Engineer: The target is an archaeal HIT domain-containing protein: MKTIFTEIIEGRIPCNLVYENDSVIAFLDINPASRGHTLLVPKEPVERIDQLSRDAAAELGAAIPKVCRAVMKATGAIAYNLIQNNGREAGMTVPHVHIHIIPRYPESSHSFTWNHGSLEQTEAAELAKSIKDSILD

The starting binder is a nanobody: EVQLVESGGGLVQPGGSLRLSCAASGFPFRLAIMSWVRQAPGKGLEWIGRILPSGDTNYNPSLQSLVTISRDNSKNTLYLQMNSLRAEDTATYYCARFRLATNGFDYWGQGTTVTVSS

The predicted pose of the binder on its target:
């Protein structure tokens, strides 16, 4: 699989590098939603987060707190969002797992909200059981 | 700790073939961009080529007809196949790991020596 992120990881396309270890890389988004918008990307080249190996997922998870602290300290932001999109219908534009770190400031104008719905109790119980039964070790 | 250990060097006749190995440990080898580099006696370093996690390769154009780089991620091993060897291919051969943060190689093996002679 070859994407713009694999080109960056391989050193063929320049980036504003923020962090690198054996398993992950982080760099600034070139079309940021806010000042300091950072992408945290596993070197493992899979499209959806549910496709990550156990070790890659663990290393990605371990990197999140330290990169977020660094972004917050450097930007002076008052809050931040973590957004990871899986599938085109969820807003995925690059088919390589990446976590958006989007700093928020007092003047921020964008919002992440949703319409609240409901689920009948019997249907919820059946769905919960179906999900539980689908978890494979 | 990161370790890279080359092996398979030795004496070979002109026109012969040789396969070198690099055993890797201490890092997720399957995710690493790996390279082979050589140094002939009294000369500078010469880049041979690289192999990506995907298995895709890029070679020094002057050597591409003589060499093939491969990897076995299940064994954490990098390989260099050399064919049609000439006296000028006498060198110490190193494997090295690429790191974007340094835009270069952050770990090198100790090298294995290949001597091409009658």
């Amino acid at each position: 699989m070859k994407t713009i992120f694999t080109e960056i990881i391989e050193g063929r396309i320049p980036c504003n590098l923020v962090y690198e270890n054996d398993s992950v890389i982080a760099f600034l988004d070139i079309n940021p939603a806010s000042r300091g918008h950072t992408l945290l990307v596993p070197k493992e080249p899979v499209e959806r987060i549910d496709q990550l190996s156990r070790d890659a997922a663990a290393e990605l998870g371990a990197a999140i707190p330290k990169v977020c602290r660094a972004v917050m300290k450097a930007t002076g932001a008052i809050a931040y969002n973590l957004i990871q999109n899986n599938g085109r219908e969820a807003g995925m534009t690059v088919p390589h797992v990446h976590i958006h770190i989007i700093p928020r400031y007092p003047e921020s104008s964008h919002s992440f909200t949703w319409n609240h719905g409901s689920l009948e109790q019997t249907e919820a119980a059946e769905l919960a059981k179906s999900i539980k039964d689908s978890i494979l070790d | 700790e990161v370790q890279l250990v080359e092996s398979g060097g030795g004496l070979v006749q002109p026109g012969g073939s040789l396969r070198l190995s690099c055993a890797a440990s201490g890092f997720p080898f399957r995710l690493a961009i790996m390279s082979w580099v050589r140094q002939a006696p009294g000369k500078g370093l010469e880049w041979i080529g690289r192999i990506l996690p995907s298995g895709d390769t890029n070679y020094n154009p002057s050597l591409q007809s003589l060499v093939t780089i491969s990897r076995d991620n299940s064994k954490n091993t990098l390989y260099l196949q050399m064919n049609s060897l000439r006296a000028e291919d006498t060198a110490t051969y190193y494997c090295a790991r690429f790191r974007l943060a340094t835009n270069g190689f952050d770990y090198w093996g100790q090298g294995t020596t290949v001597t091409v002679s009658s």

Where do they meet?

Analyst: All structures and binding effects here are predictions, not measurements. Numbering is sequential along each chain. The binder's CDR1 reaches target Glu10, Asp22, Lys43, Glu44 and Ser53, CDR2 faces target Glu10 and Arg12, and CDR3 follows target Glu20 through Asp22. Each step is compared with the reference, the best design so far.

Engineer: What does I33H do in CDR1?

Analyst: Binder Ile33 rests against target Glu10. The swap is predicted to impair binding and is dropped. The variant cannot be placed reliably, so the cause is unclear.

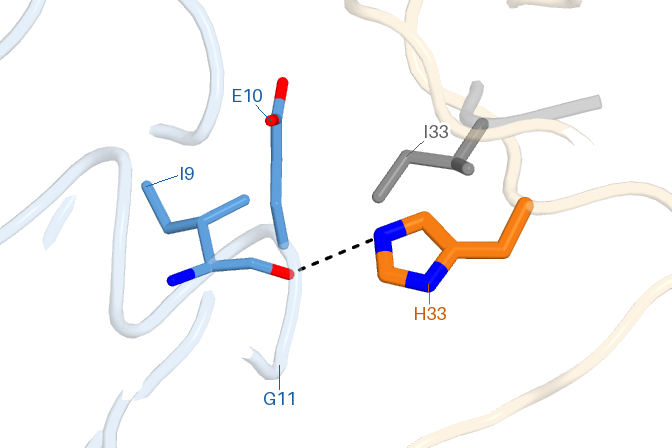
I33H near target Ile9, Glu10 and Gly11, with the old side chain gray, the new one orange and target residues blue. The close-ups each come from a single predicted structure, whose polar contacts are dashed; the text goes by what most predictions agree on, which may be fewer bonds.

Engineer: And A101I in CDR3?

Analyst: Binder Ala101 touches target Glu20 and hydrogen-bonds to it through the backbone. Predicted affinity increases greatly, making this the reference. Isoleucine keeps both contacts and adds target Leu17, Val18 and Tyr19, probably covering nonpolar surface beyond alanine's reach. Binder Pro53 and Ser54 also engage target Glu10.

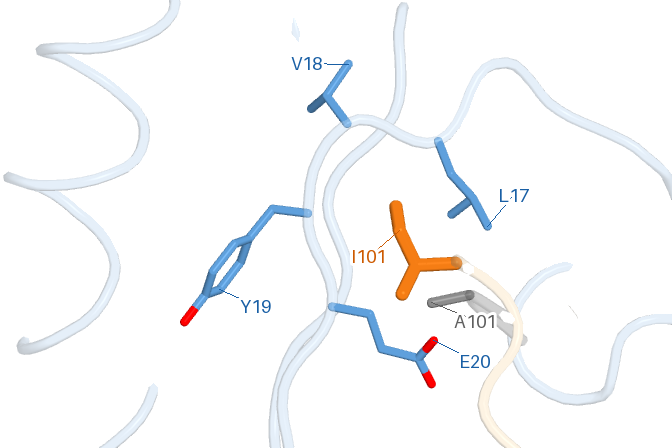
A101I beside target Leu17, Val18, Tyr19 and Glu20.

Engineer: What about L31S in CDR1?

Analyst: Binder Leu31 leans on target Lys43. The modelled interaction gets much weaker, so leucine stays. No dependable pose emerges, though serine may be too small and polar to cover lysine's carbon chain.

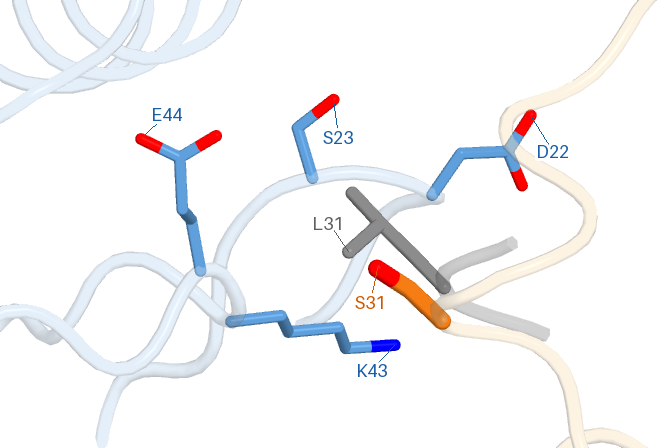
L31S near target Asp22, Ser23, Lys43 and Glu44.

Engineer: How does D56E fare in CDR2?

Analyst: Binder Asp56 forms a salt bridge with target Arg12, close to the like-charged target Glu10. Predicted affinity is about unchanged, and aspartate stays. Glutamate keeps the bridge, suggesting either acid serves.

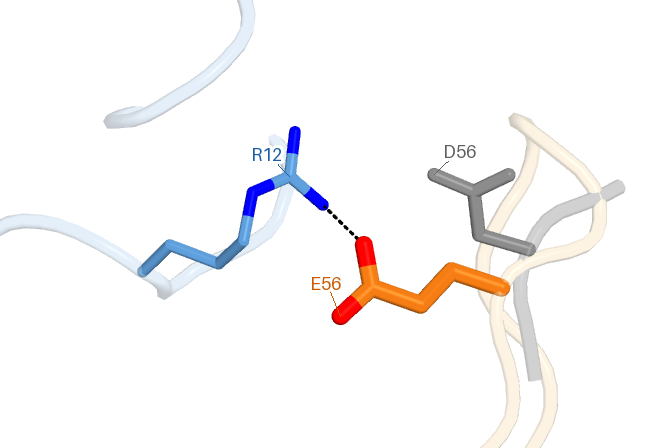
D56E beside target Arg12.

Engineer: And R97K in CDR3?

Analyst: Binder Arg97 makes a salt bridge with target Asp22. The prediction comes out level, so arginine remains. Lysine makes the same bridge, so positive charge may be what counts.

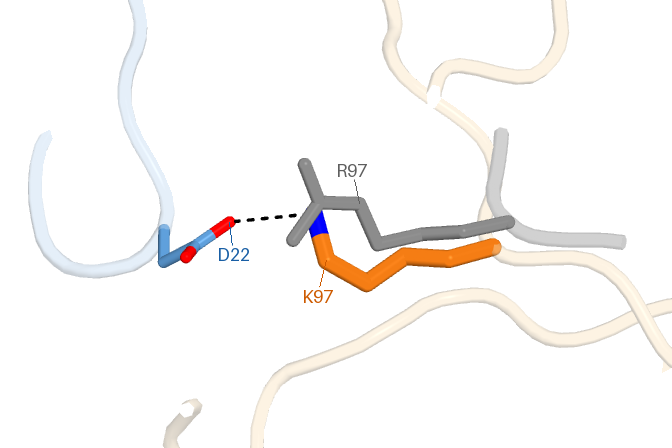
R97K beside target Asp22.

Engineer: What happens with P53Q in CDR2?

Analyst: Binder Pro53 lies against target Glu10. The swap is predicted to improve binding and joins the reference. Glutamine keeps that contact, adds a hydrogen bond from its backbone to Glu10, and makes another to the backbone of target Lys43. These plausibly anchor the loop.

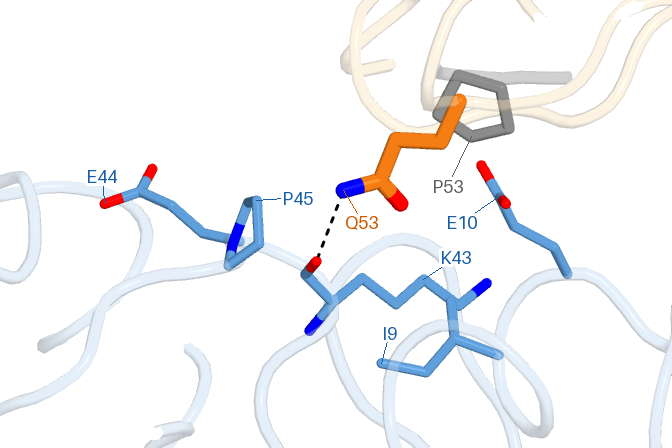
P53Q near target Ile9, Glu10, Lys43 and Glu44.

Engineer: What about I33K+N58D+G104R?

Analyst: Binder Ile33 touches target Glu10, while Asn58 in CDR2 and Gly104 in CDR3 have no consistent partner. The modelled interaction gets stronger, and all three swaps carry forward. Binder Lys33 still touches Glu10 and hydrogen-bonds to the backbone of target Ile9. Binder Asp58 and Asp56 form salt bridges with target Arg12 and Lys2 respectively. Binder Arg104 finds no lasting partner, and Gln53 loses its hydrogen bonds. Better charge pairing may explain the gain, but no single swap can be credited.

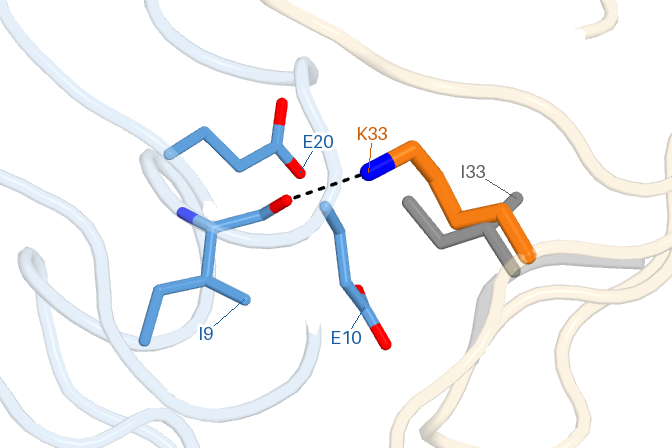
I33K near target Ile9, Glu10 and Glu20.

Engineer: How does R97Y compare?

Analyst: Binder Arg97 pairs with target Asp22. Predicted affinity decreases sharply, and the reference stands. Tyrosine touches and hydrogen-bonds to Asp22, while binder Arg99 loses its packing against target Glu20 and Asn21. Since lysine was tolerated, losing the charge is a likely cause.

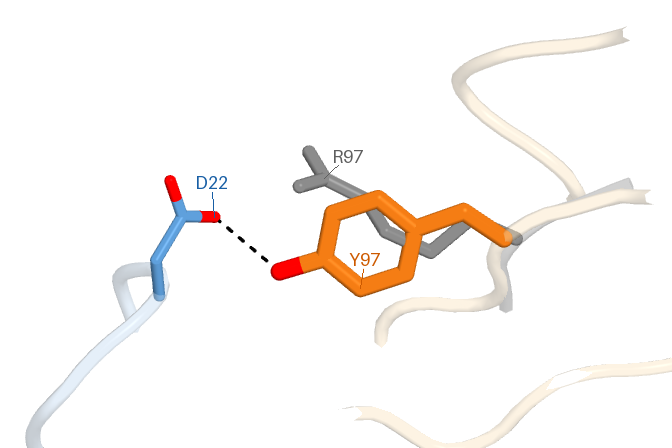
R97Y beside target Asp22.

Engineer: And Q53R+R97N+I101H?

Analyst: In the binder, Gln53 grazes target Ile9 and Glu10, Arg97 bridges to target Asp22, and Ile101 covers target Leu17 through Glu20. This step comes out far behind in the prediction and is discarded. Its placement is uncertain. Removing both a salt bridge and a hydrophobic anchor could explain the loss, but the effects cannot be separated.

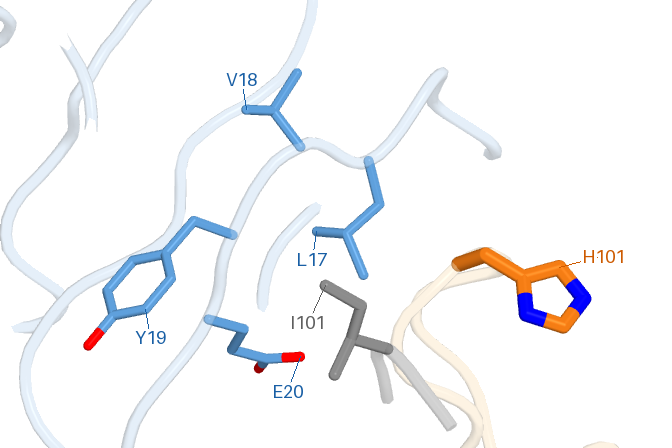
I101H near target Leu17, Val18, Tyr19 and Glu20.

Engineer: What does P28N do in CDR1?

Analyst: Binder Pro28 sits against target Asp22. The swap is predicted to diminish binding, so proline stays. Asparagine only brushes target Asp22 and Ser23, suggesting a looser fit than the rigid ring provides.

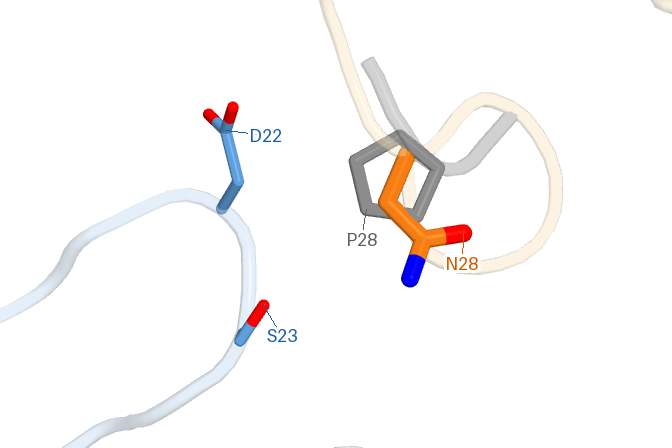
P28N beside target Asp22 and Ser23.

Engineer: And next door, F27L?

Analyst: Binder Phe27 scarcely reaches target Asp22. Modelled binding holds steady, and so does the reference. Leucine's contact is equally faint, which probably explains the tolerance.

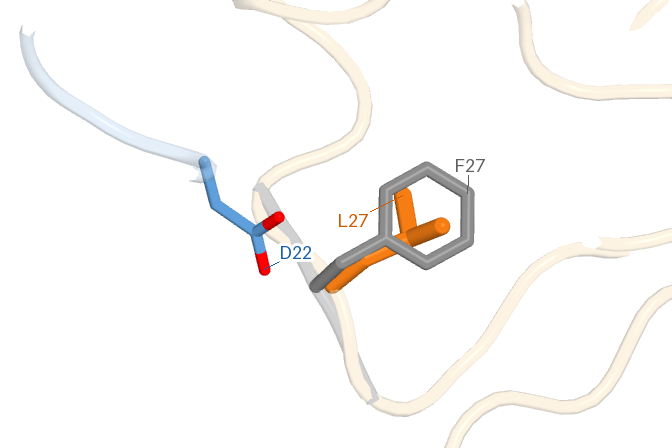
F27L near target Asp22.

Engineer: What about Q53Y?

Analyst: Binder Gln53 skims target Ile9 and Glu10. The modelled interaction gets far weaker, so glutamine remains. Tyrosine presses against target Thr6, Ile9 and Glu10, and this added contact does not explain the loss.

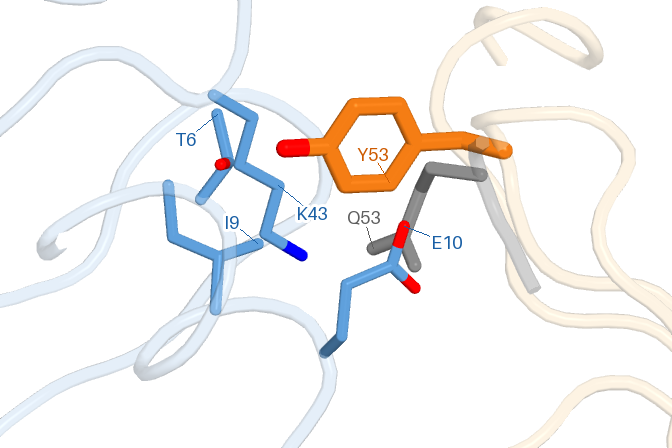
Q53Y near target Thr6, Ile9, Glu10 and Lys43.

Engineer: How does F27Y+P28L+L31N fare?

Analyst: Binder Phe27 grazes target Asp22, binder Pro28 rests on it, and binder Leu31 meets target Lys43. Predicted affinity decreases, and none is kept. Tyrosine stays peripheral, the new leucine and asparagine hydrogen-bond with Asp22, and asparagine still touches Lys43. However, binder Arg30 loses its salt bridge to target Glu44, and binder Leu100 leaves target Leu17. Those losses may outweigh the new bonds.

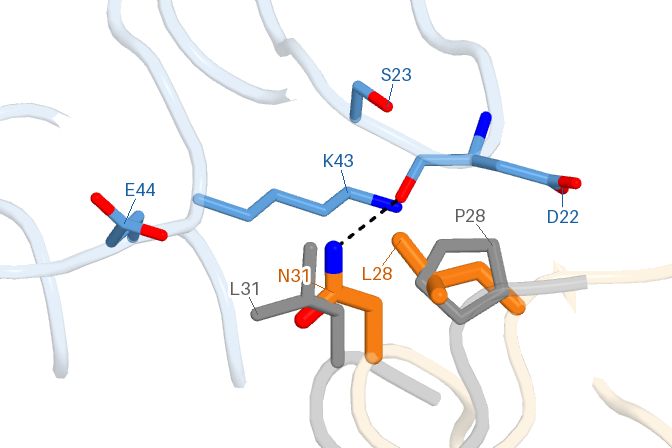
L31N and P28L near target Asp22, Ser23, Lys43 and Glu44.

Engineer: And G26S in CDR1?

Analyst: Binder Gly26 hardly contacts target Asp22. Predicted binding is much the same, and glycine stays. Serine has no regular partner, so this position seems marginal to the interface.

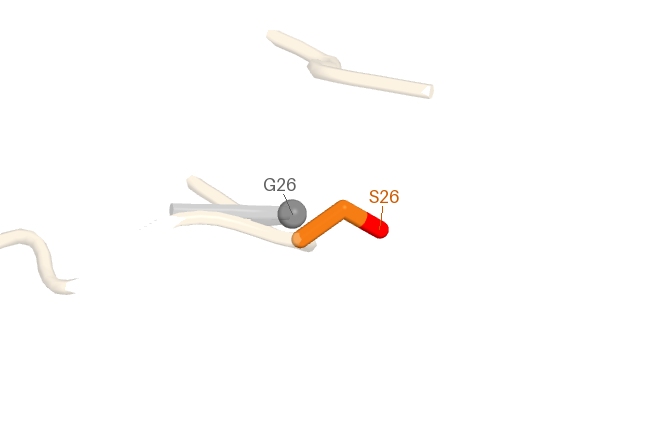
G26S, with no target residue close enough to be drawn.

Engineer: What happens with K33I+S54R+R99H?

Analyst: Binder Lys33 hydrogen-bonds to target Ile9, and binder Ser54 to target Glu10. Binder Arg99 lies along target Glu20 and Asn21 and bridges to Asp22. The combination is predicted to impair binding severely and is dropped. No trustworthy pose results, so blaming the loss of those polar contacts is only an inference.

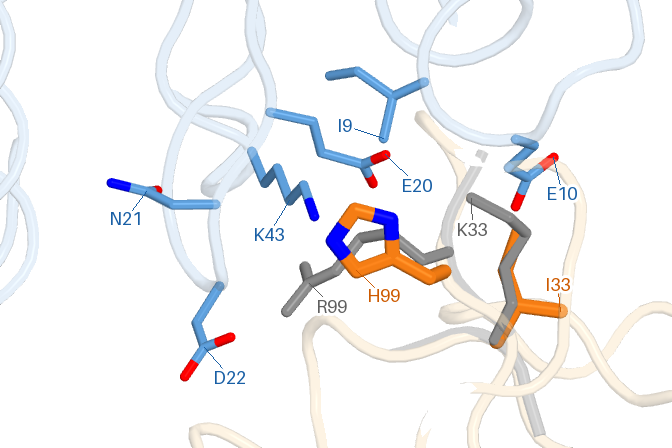
R99H and K33I laid onto the earlier design's pose, near target Ile9, Glu10, Glu20, Asn21 and Asp22.

Engineer: And P28T+K33I+Q53P?

Analyst: Binder Pro28 touches target Asp22, while binder Lys33 engages target Ile9 and Glu10, which binder Gln53 only brushes. The variant comes out behind in the prediction, leaving the reference in place. Threonine keeps contact with Asp22 and adds a backbone hydrogen bond, isoleucine retains only Glu10, and proline has no stable partner. Binder Ser54 also loses its backbone bond to Glu10. A looser hold around Ile9 and Glu10 may be responsible.

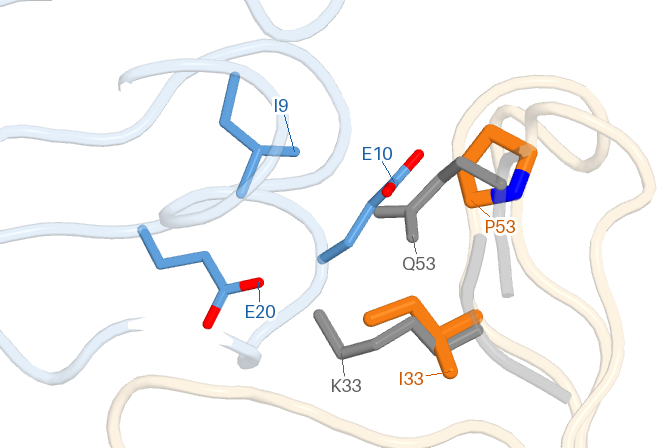
K33I and Q53P near target Ile9, Glu10 and Glu20.

Engineer: What does L100R do in CDR3?

Analyst: Binder Leu100 nestles against target Gly11 and Leu17, with a backbone hydrogen bond to target Glu20. Predicted affinity decreases greatly, so leucine stays. Arginine keeps those contacts and bonds to the backbones of target Ile8 and Ile13, while binder Ile101 loses target Val18. Burying a charge in this nonpolar patch may cost more than the bonds return.

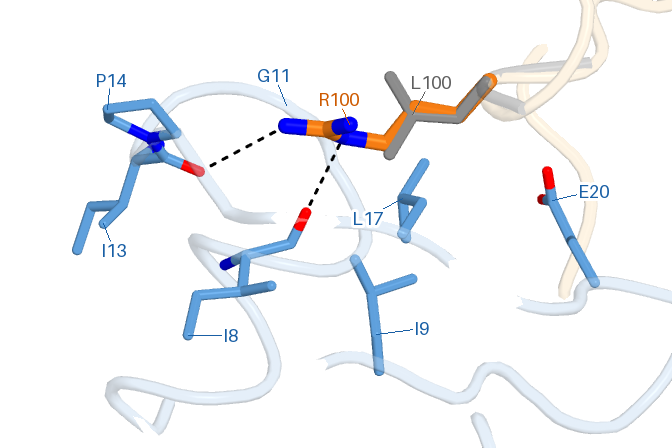
L100R among target Ile8, Gly11, Ile13, Leu17 and Glu20.

Engineer: Which design is best overall?

Analyst: The one carrying I33K+P53Q+N58D+A101I+G104R comes out far ahead of the start in the prediction, with a confidently modelled interface: EVQLVESGGGLVQPGGSLRLSCAASGFPFRLAKMSWVRQAPGKGLEWIGRILQSGDTDYNPSLQSLVTISRDNSKNTLYLQMNSLRAEDTATYYCARFRLITNRFDYWGQGTTVTVSS

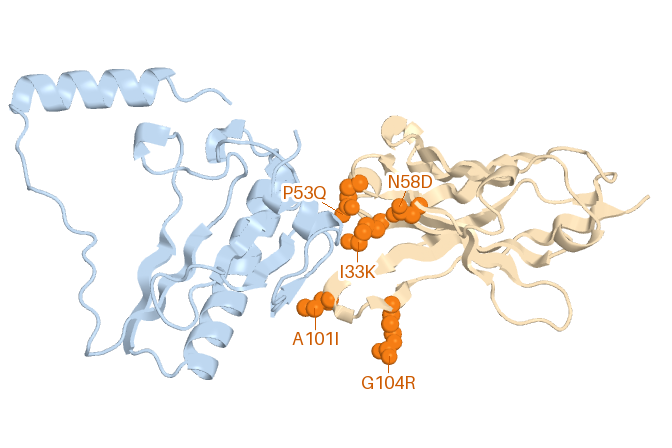
The final complex, with the target pale blue, the binder pale orange and side chains that differ from the start as orange spheres.

Engineer: So what does this target want from a binder?

Analyst: The predictions favor hydrophobic side chains at binder positions 100 and 101, covering target Leu17 through Glu20 while their backbones bond to Glu20. Isoleucine at 101 brings the clearest single gain. They also favor arginine or lysine at binder 97, facing target Asp22 alongside binder Arg99, with Pro28 and Leu31 supplying CDR1 packing.

Around target Ile9, Glu10 and Arg12, the favored design offers Lys33, Ser54 and Asp58, though none of these has its contribution isolated. Glutamine is preferred at binder 53, while binder 26, 27 and 56 tolerate the mild swaps tried.

The predictions argue against tyrosine at binder 53 or 97, serine at 31, histidine at 33 and arginine at 100. Extra contacts alone are a poor guide, especially when they cost a salt bridge or put a charge against nonpolar surface.